# Minibinder recognition of the exodeoxyribonuclease 7 small subunit

The target is the exodeoxyribonuclease 7 small subunit from Bacillota.

Target sequence: MAKKATTFEAAVTRLDEIVKQLEEGGESLDSSMKLFEEGSALATLCYEKLKQAEQKITQLSALEKEEQA

Starting binder, the first template: DEEEEEEYERAMRRIEKRKEEAAELAKKKSDEKVKLAENFLEEAKEFLKTKRKIRKKVGEKDKEEAEKMMKKVSEMFFRMADILIRLLEKQ

Predicted starting complex, target first:
Amino acid sequence: MAKKATTFEAAVTRLDEIVKQLEEGGESLDSSMKLFEEGSALATLCYEKLKQAEQKITQLSALEKEEQA
Amino acid sequence: DEEEEEEYERAMRRIEKRKEEAAELAKKKSDEKVKLAENFLEEAKEFLKTKRKIRKKVGEKDKEEAEKMMKKVSEMFFRMADILIRLLEKQ
Repeated sequence: MAKKATTFEAAVTRLDEIVKQLEEGGESLDSSMKLFEEGSALATLCYEKLKQAEQKITQLSALEKEEQA
Repeated sequence: DEEEEEEYERAMRRIEKRKEEAAELAKKKSDEKVKLAENFLEEAKEFLKTKRKIRKKVGEKDKEEAEKMMKKVSEMFFRMADILIRLLEKQ
């Protein structure tokens, strides 16, 4: 059995589901705070993936300068 | 371009407004939920800065996909910021 995906797209999909559930407003306050905490962690994951991509691009550009120097 | 810079500035102002609202609510309540709110909103600001950097660096072929991904994440941050204020108000 394959592990649950934690890719960027999977995180965005789950985050979208959580946001929709919270916007409907049918959850208790405690349940809503737990969903928000999960959503916050997923948003952080999405951000970290984008930050890693940006850093990799910067790192590759720096290596190219070093080789050409 | 000017339109992208205006969108960036509007997005930052929306998050700053939510931070001010959360800070005002925090004066009435001193608990860990307020700290969670402050951390989340600060991450939203850092995300917007990173999004701006990526838009400047992404090549033509990857631009459309990157924009779709960043737009989805931006929408989620804004919607979560709105939800956050409502949850803090219910406390």

All structures and binding outcomes here come from prediction, not from measurement.

## 1. Binder positions 36 and 54

The first design has lysine in place of Leu36, which rests on target Phe36 and Glu37, and valine in place of Ile54, which meets target Leu50 and Glu54. In comparison to the template, it shows a loss of predicted affinity. No reliable binding geometry emerges. Either mutation may weaken nonpolar packing, and neither is kept.

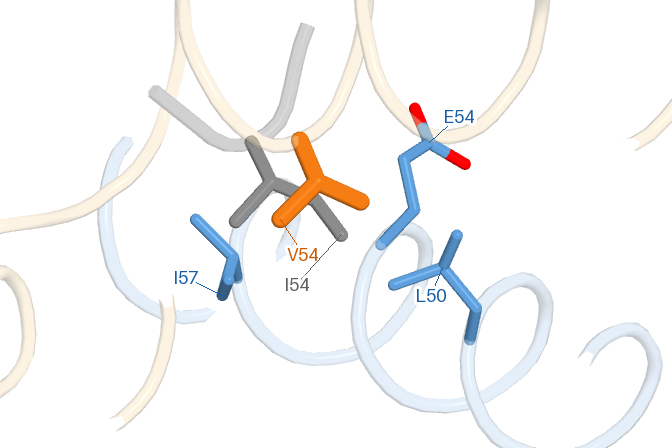
Valine in place of binder Ile54 is shown with target Leu50, Glu54 and Ile57, with the old side chain gray, the new one orange and the target residues blue. Here and below, any dashes link polar atoms that lie close in one sampled model; the discussion ignores those that don't recur across predictions.

## 2. Binder position 53

Tyrosine stands in place of Lys53, which only grazes target Glu54. Incorporating it is predicted to reduce affinity sharply. Its contacts are uncertain, but a positive charge near that glutamate may matter more than the slight contact suggests. Lysine stays.

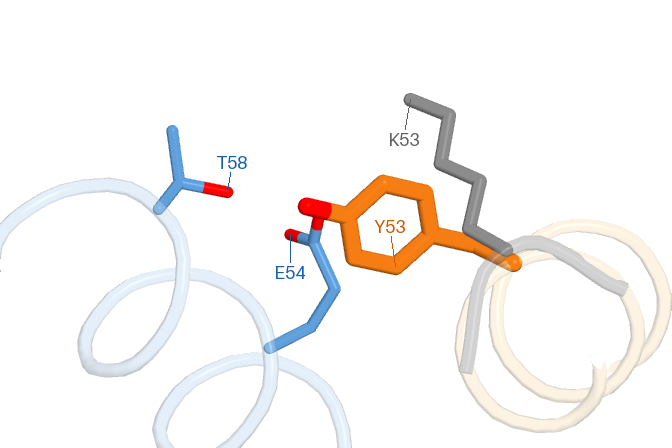
Tyrosine in place of binder Lys53 is overlaid on the template's pose, beside target Glu54 and Thr58.

## 3. Binder position 47

This design puts tyrosine in place of Phe47, which lies against target Tyr47 and Leu50. With this mutation, the modelled hold on the target loosens greatly. The complex is poorly defined. Only a hydroxyl is added, so the cost may come from burying a polar group without a partner. Phenylalanine stays.

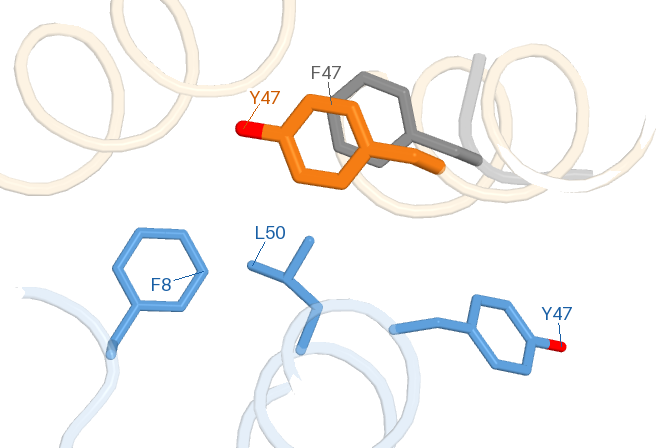
Tyrosine in place of binder Phe47 is shown with target Phe8, Tyr47 and Leu50.

## 4. Binder positions 86 and 90

Tyrosine in place of Arg86 accompanies isoleucine in place of Lys90. The original residues just brush target Glu23 and Leu29, respectively. Relative to the template, the design shows a large loss of predicted affinity. It cannot be placed reliably, and such faint original contacts do not explain the loss. Both mutations are dropped.

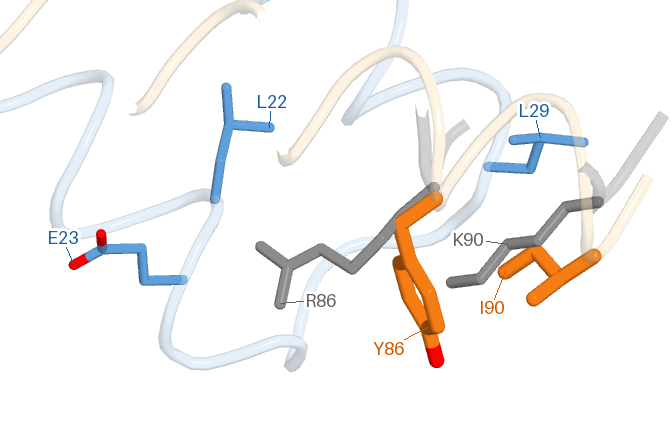
Tyrosine and isoleucine in place of binder Arg86 and Lys90 are shown with target Leu22, Glu23 and Leu29.

## 5. Binder position 73

Tyrosine goes in place of Val73, which contacts target Phe8 and Cys46. Incorporating it is expected to reduce affinity severely. No dependable contacts emerge, but the ring is plausibly too large for the space that valine fills. Valine stays.

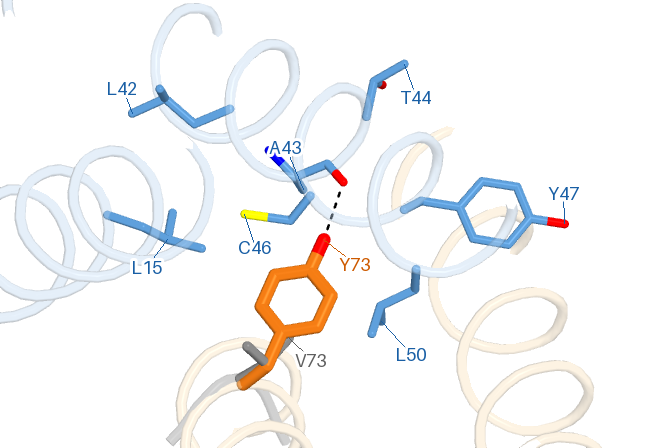
Tyrosine in place of binder Val73 is shown with nearby target residues, including Leu15, Ala43, Cys46 and Leu50.

## 6. Binder positions 46 and 84

The design carries tyrosine in place of Glu46, which lies against target Tyr47, and isoleucine in place of Leu84, which meets target Phe36. With both, the computed hold loosens greatly. The binding geometry is unresolved, and the lost charge, added ring and altered branching cannot be told apart as causes. The template stands.

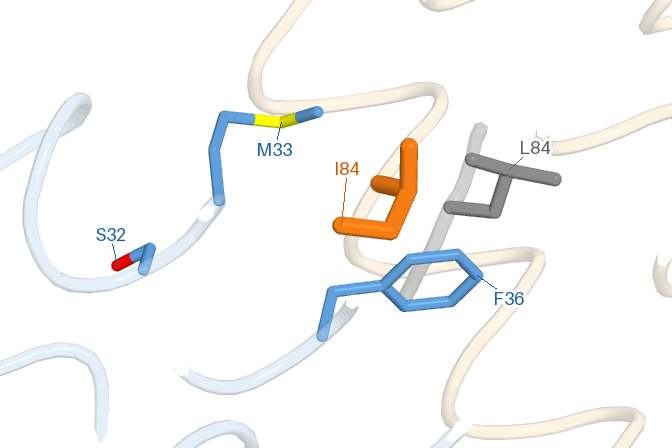
Isoleucine in place of binder Leu84 is overlaid on the template's pose, beside target Ser32, Met33 and Phe36.

## 7. Binder position 40

Leucine stands in place of Phe40, which rests on target Phe36 and Ser40. Compared with the template, this binder shows a large loss of predicted affinity. Its placement is uncertain. Leucine is also nonpolar, so the site probably depends on the size or flat face of the phenyl ring, which is retained.

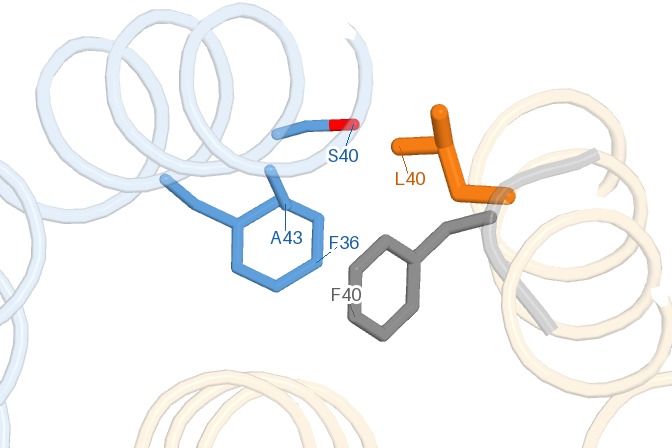
Leucine in place of binder Phe40 is overlaid on the template's pose, beside target Phe36, Ser40 and Ala43.

## 8. Binder position 54

Valine in place of Ile54, the neighbor of target Leu50 and Glu54, now appears alone. Incorporating it is predicted to reduce affinity sharply. The new contacts are unresolved, but valine, one carbon smaller, may fall short of target Leu50. Why design 1 suffers less with the same mutation is unexplained. Isoleucine stays.

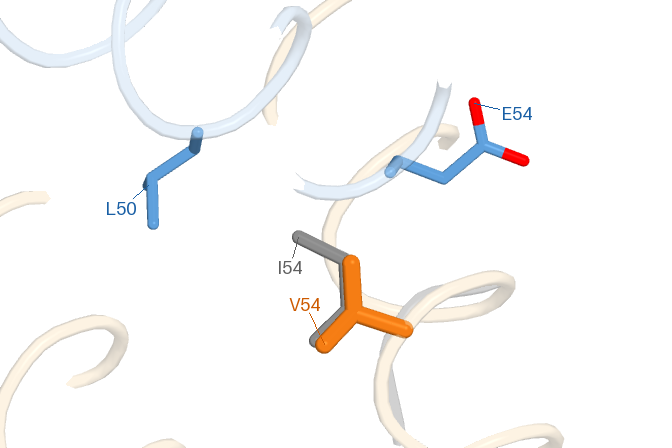
Valine in place of binder Ile54 is overlaid on the template's pose, beside target Leu50 and Glu54.

## 9. Binder positions 76 and 80

Leucine in place of Met76 joins glutamate in place of Met80. Both methionines touch target Leu15 and Val19. The first also reaches target Asp16, and the second target Phe36, Gly39 and Ser40. With these mutations, the modelled hold loosens greatly. No credible complex results. Burying a carboxylate in a largely nonpolar patch is a likely cause, though it is not tested alone. The pair is rejected.

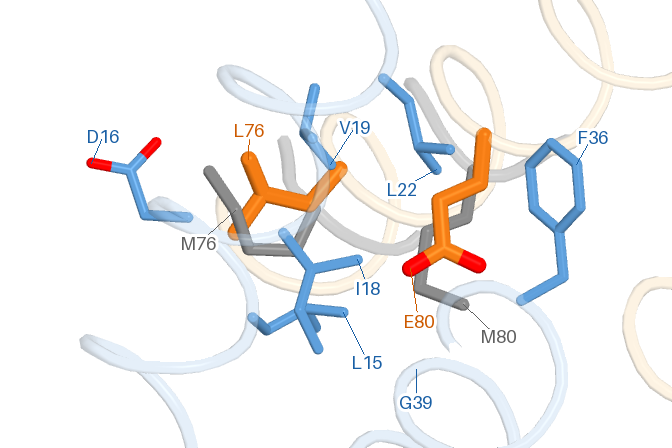
Leucine and glutamate in place of binder Met76 and Met80 are shown with target residues including Leu15, Asp16, Val19 and Phe36.

## 10. Binder positions 40 and 83

Asparagine goes in place of Phe40, which contacts target Phe36 and Ser40, and phenylalanine in place of Ile83, which contacts target Val19, Leu22 and Glu23. Against the template, the design shows a large loss of predicted affinity. Its geometry is unreliable. Losing the ring at position 40 may suffice, as in design 7, although crowding at 83 could contribute. Neither mutation is kept.

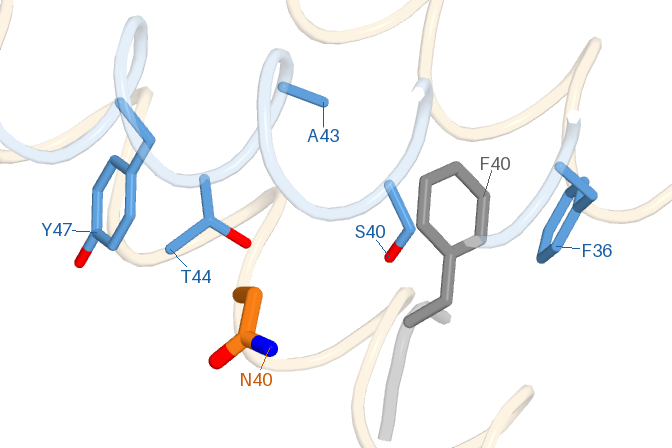
Asparagine in place of binder Phe40 is overlaid on the template's pose, beside target Phe36, Ser40, Ala43, Thr44 and Tyr47.

## 11. Binder positions 43 and 79

This design has arginine in place of Glu43, which hydrogen-bonds to target Thr44, and isoleucine in place of Arg79, which touches target Val19 and forms salt bridges with target Asp16 and Glu23. Incorporating both is expected to reduce affinity severely. The new contacts are unknown. Isoleucine cannot form salt bridges, which may account for part of the loss. The template stands.

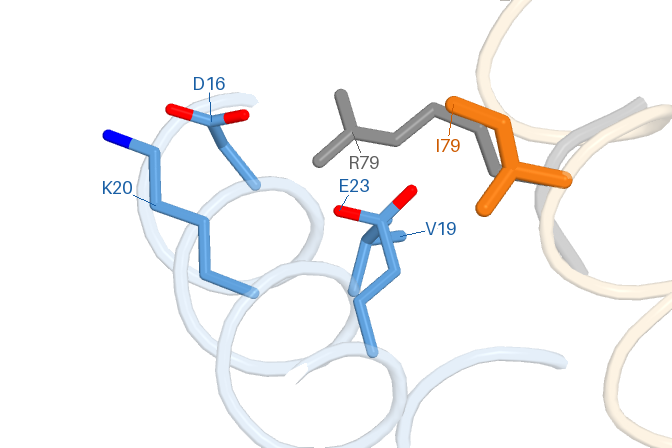
Isoleucine in place of binder Arg79 is shown with target Asp16, Val19, Lys20 and Glu23.

## 12. Binder position 36

Phenylalanine stands in place of Leu36, which lies against target Phe36 and Glu37. With this mutation, the computed hold loosens. The binder takes no well-defined position, perhaps because a larger, rigid ring fits less well here. Leucine stays.

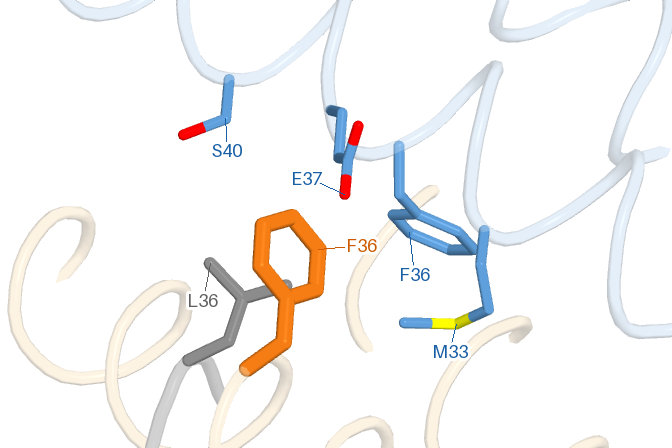
Phenylalanine in place of binder Leu36 is shown with target Met33, Phe36, Glu37 and Ser40.

## 13. Binder position 77

Valine goes in place of Phe77, which covers target Ala43. In comparison to the template, the binder shows a large loss of predicted affinity. Its contacts cannot be assigned. The small alanine probably leaves room that a ring fills and valine cannot. Phenylalanine stays.

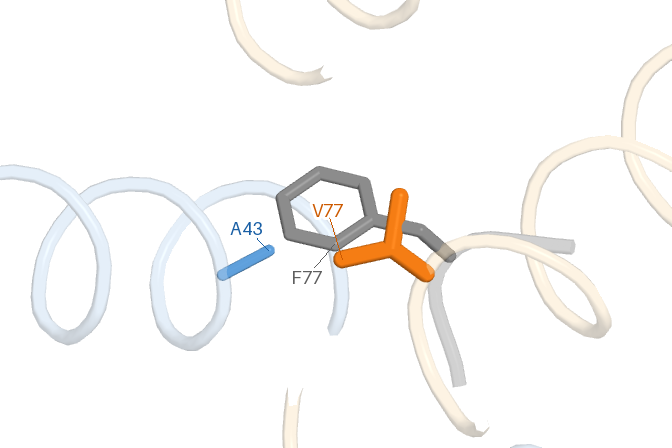
Valine in place of binder Phe77 is shown with target Ala43.

## 14. Binder positions 43 and 76

The design has leucine in place of both Glu43, the hydrogen-bond partner of target Thr44, and Met76, which touches target Leu15, Asp16 and Val19. Incorporating the pair is predicted to boost affinity.

Binder Leu43 gives up the hydrogen bond but lies against target Ala43, Thr44 and Tyr47, while binder Leu76 keeps the methionine's partners. Binder Thr50 shifts from target Tyr47 to target Leu50 and Glu54, binder Ile54 gains target Ile57, and binder Val73 loses target Cys46. Broader nonpolar packing at position 43 may explain the gain, but neither mutation is isolated. The tolerance for leucine at 76 also points toward glutamate as the problem in design 9. This design becomes the template.

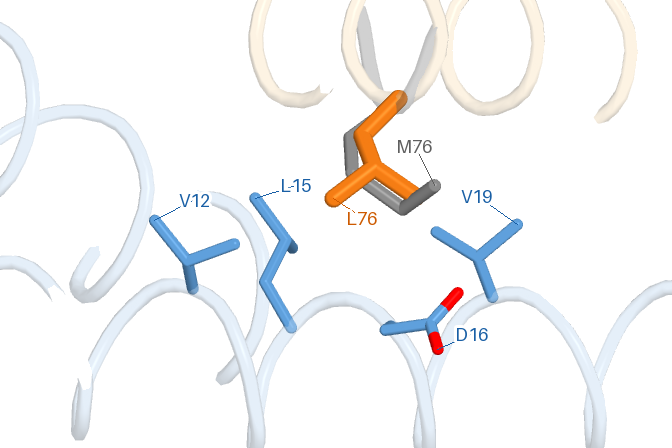
Leucine in place of binder Met76 is shown with target Val12, Leu15, Asp16 and Val19.

## 15. Binder positions 46 and 72

Aspartate in place of Glu46, which touches target Tyr47, accompanies glutamine in place of Lys72, which now meets target Val12 and forms a salt bridge with target Asp16. With both, the modelled hold is essentially unchanged. The aspartate still touches target Tyr47, while the glutamine keeps only target Val12. The salt bridge appears dispensable, perhaps because water competes for it. Neither mutation is adopted.

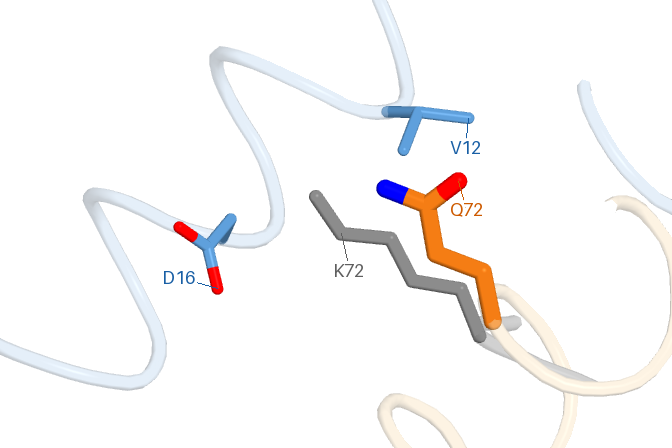
Glutamine in place of binder Lys72 is shown with target Val12 and Asp16.

## 16. Binder positions 72 and 87

Histidine goes in place of Lys72, the partner of target Val12 and Asp16, and threonine in place of Leu87, which rests on target Ser32, Met33 and Phe36. Incorporating them is not expected to alter affinity appreciably.

The histidine only skims target Val12 and Asp16, and the threonine target Leu29. Binder Phe40 gains target Gly39 and Ala43, and binder Phe47 gains target Cys46. Meanwhile binder Leu43 loses target Thr44, and binder Ile54 loses target Leu50 and Glu54. These shifts may cancel out. The template stands.

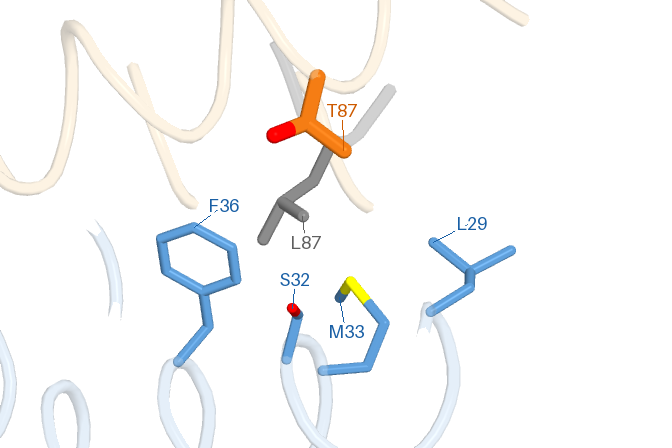
Threonine in place of binder Leu87 is shown with target Leu29, Ser32, Met33 and Phe36.

## 17. Binder position 84

Valine stands in place of Leu84, which contacts target Phe36. Relative to the template, the binder shows a gain in predicted affinity. Valine meets the same ring, so the contacts do not explain the gain. A smaller side chain may fit more easily, a relief that isoleucine in design 6 would not offer. Valine joins the template.

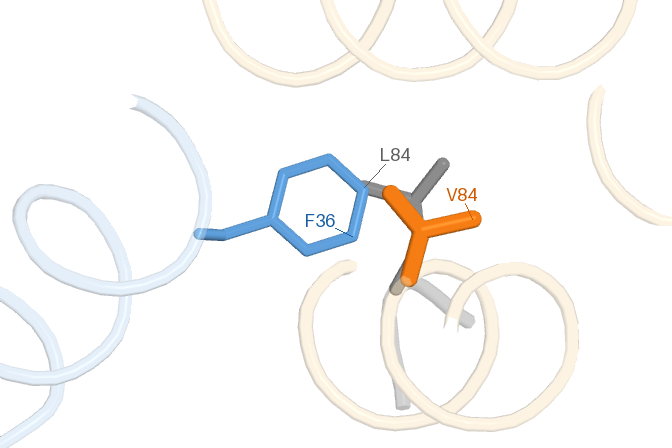
Valine in place of binder Leu84 is shown with target Phe36.

## 18. Binder position 40

Histidine goes in place of Phe40, which rests on target Phe36 and Ser40. With this mutation, the computed hold loosens greatly. Histidine keeps only target Phe36. Binder Leu36 loses target Glu37, and binder Thr50 loses target Lys51, although binder Val73 gains target Val12 and binder Lys53 escapes the like charge of target Lys51. As with leucine and asparagine, the likely deficit is the broad nonpolar face of phenylalanine, which stays.

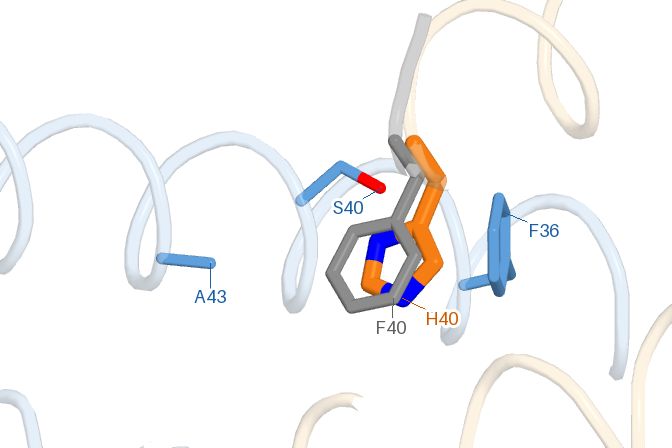
Histidine in place of binder Phe40 is shown with target Phe36, Ser40 and Ala43.

## 19. Binder position 70

Leucine stands in place of Met70, which touches target Leu50. Incorporating it is predicted to boost affinity. Leucine keeps that contact, and binder Met69 now reaches target Leu50 too. Binder Phe47 loses target Tyr47, and binder Lys53 no longer sits close to target Lys51. The less flexible leucine may organize the local packing, and reduced charge repulsion may help. The mutation is kept.

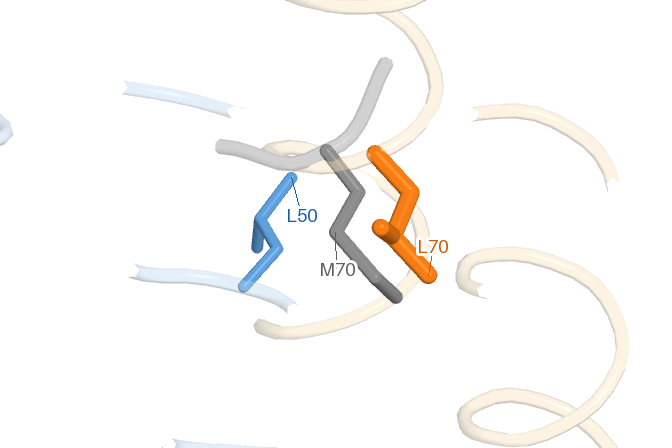
Leucine in place of binder Met70 is shown with target Leu50.

## What the target asks of a binder

Design 19 is the best overall, with a predicted affinity far above that of the starting binder. It carries leucine in place of Glu43, Met70 and Met76, and valine in place of Leu84.

Final sequence: DEEEEEEYERAMRRIEKRKEEAAELAKKKSDEKVKLAENFLELAKEFLKTKRKIRKKVGEKDKEEAEKMLKKVSELFFRMADIVIRLLEKQ

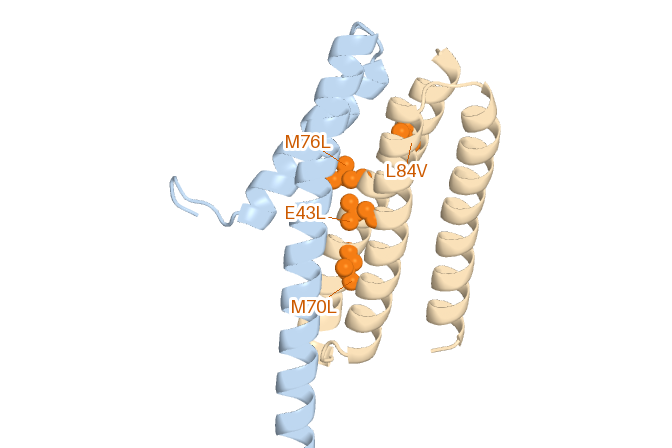
The final complex is shown with the target pale blue, the binder pale orange and the side chains that differ from the start as orange spheres.

The predictions favor a closely fitted nonpolar face on the binder's second and third helices. They call for phenylalanine at binder positions 40, 47 and 77, against target Phe36, Leu50 and Ala43, respectively. Around these rings they favor aliphatic side chains of particular sizes: leucine at 36 and 70, isoleucine at 54, valine at 84 and, as a pair, leucines at 43 and 76.

Binder Met80 and Ile83 cover the patch around target Val19, and binder Arg79 pairs with target Asp16 and Glu23. All three seem worth preserving, although each is changed only alongside another mutation. Binder Lys53, near target Glu54, is preferred to tyrosine, whereas positions 72 and 87 appear more forgiving.

The predictions disfavor shrinking the interface phenylalanines or making them more polar, adding rings at binder positions 36 or 73 and, probably, burying a charge at position 80.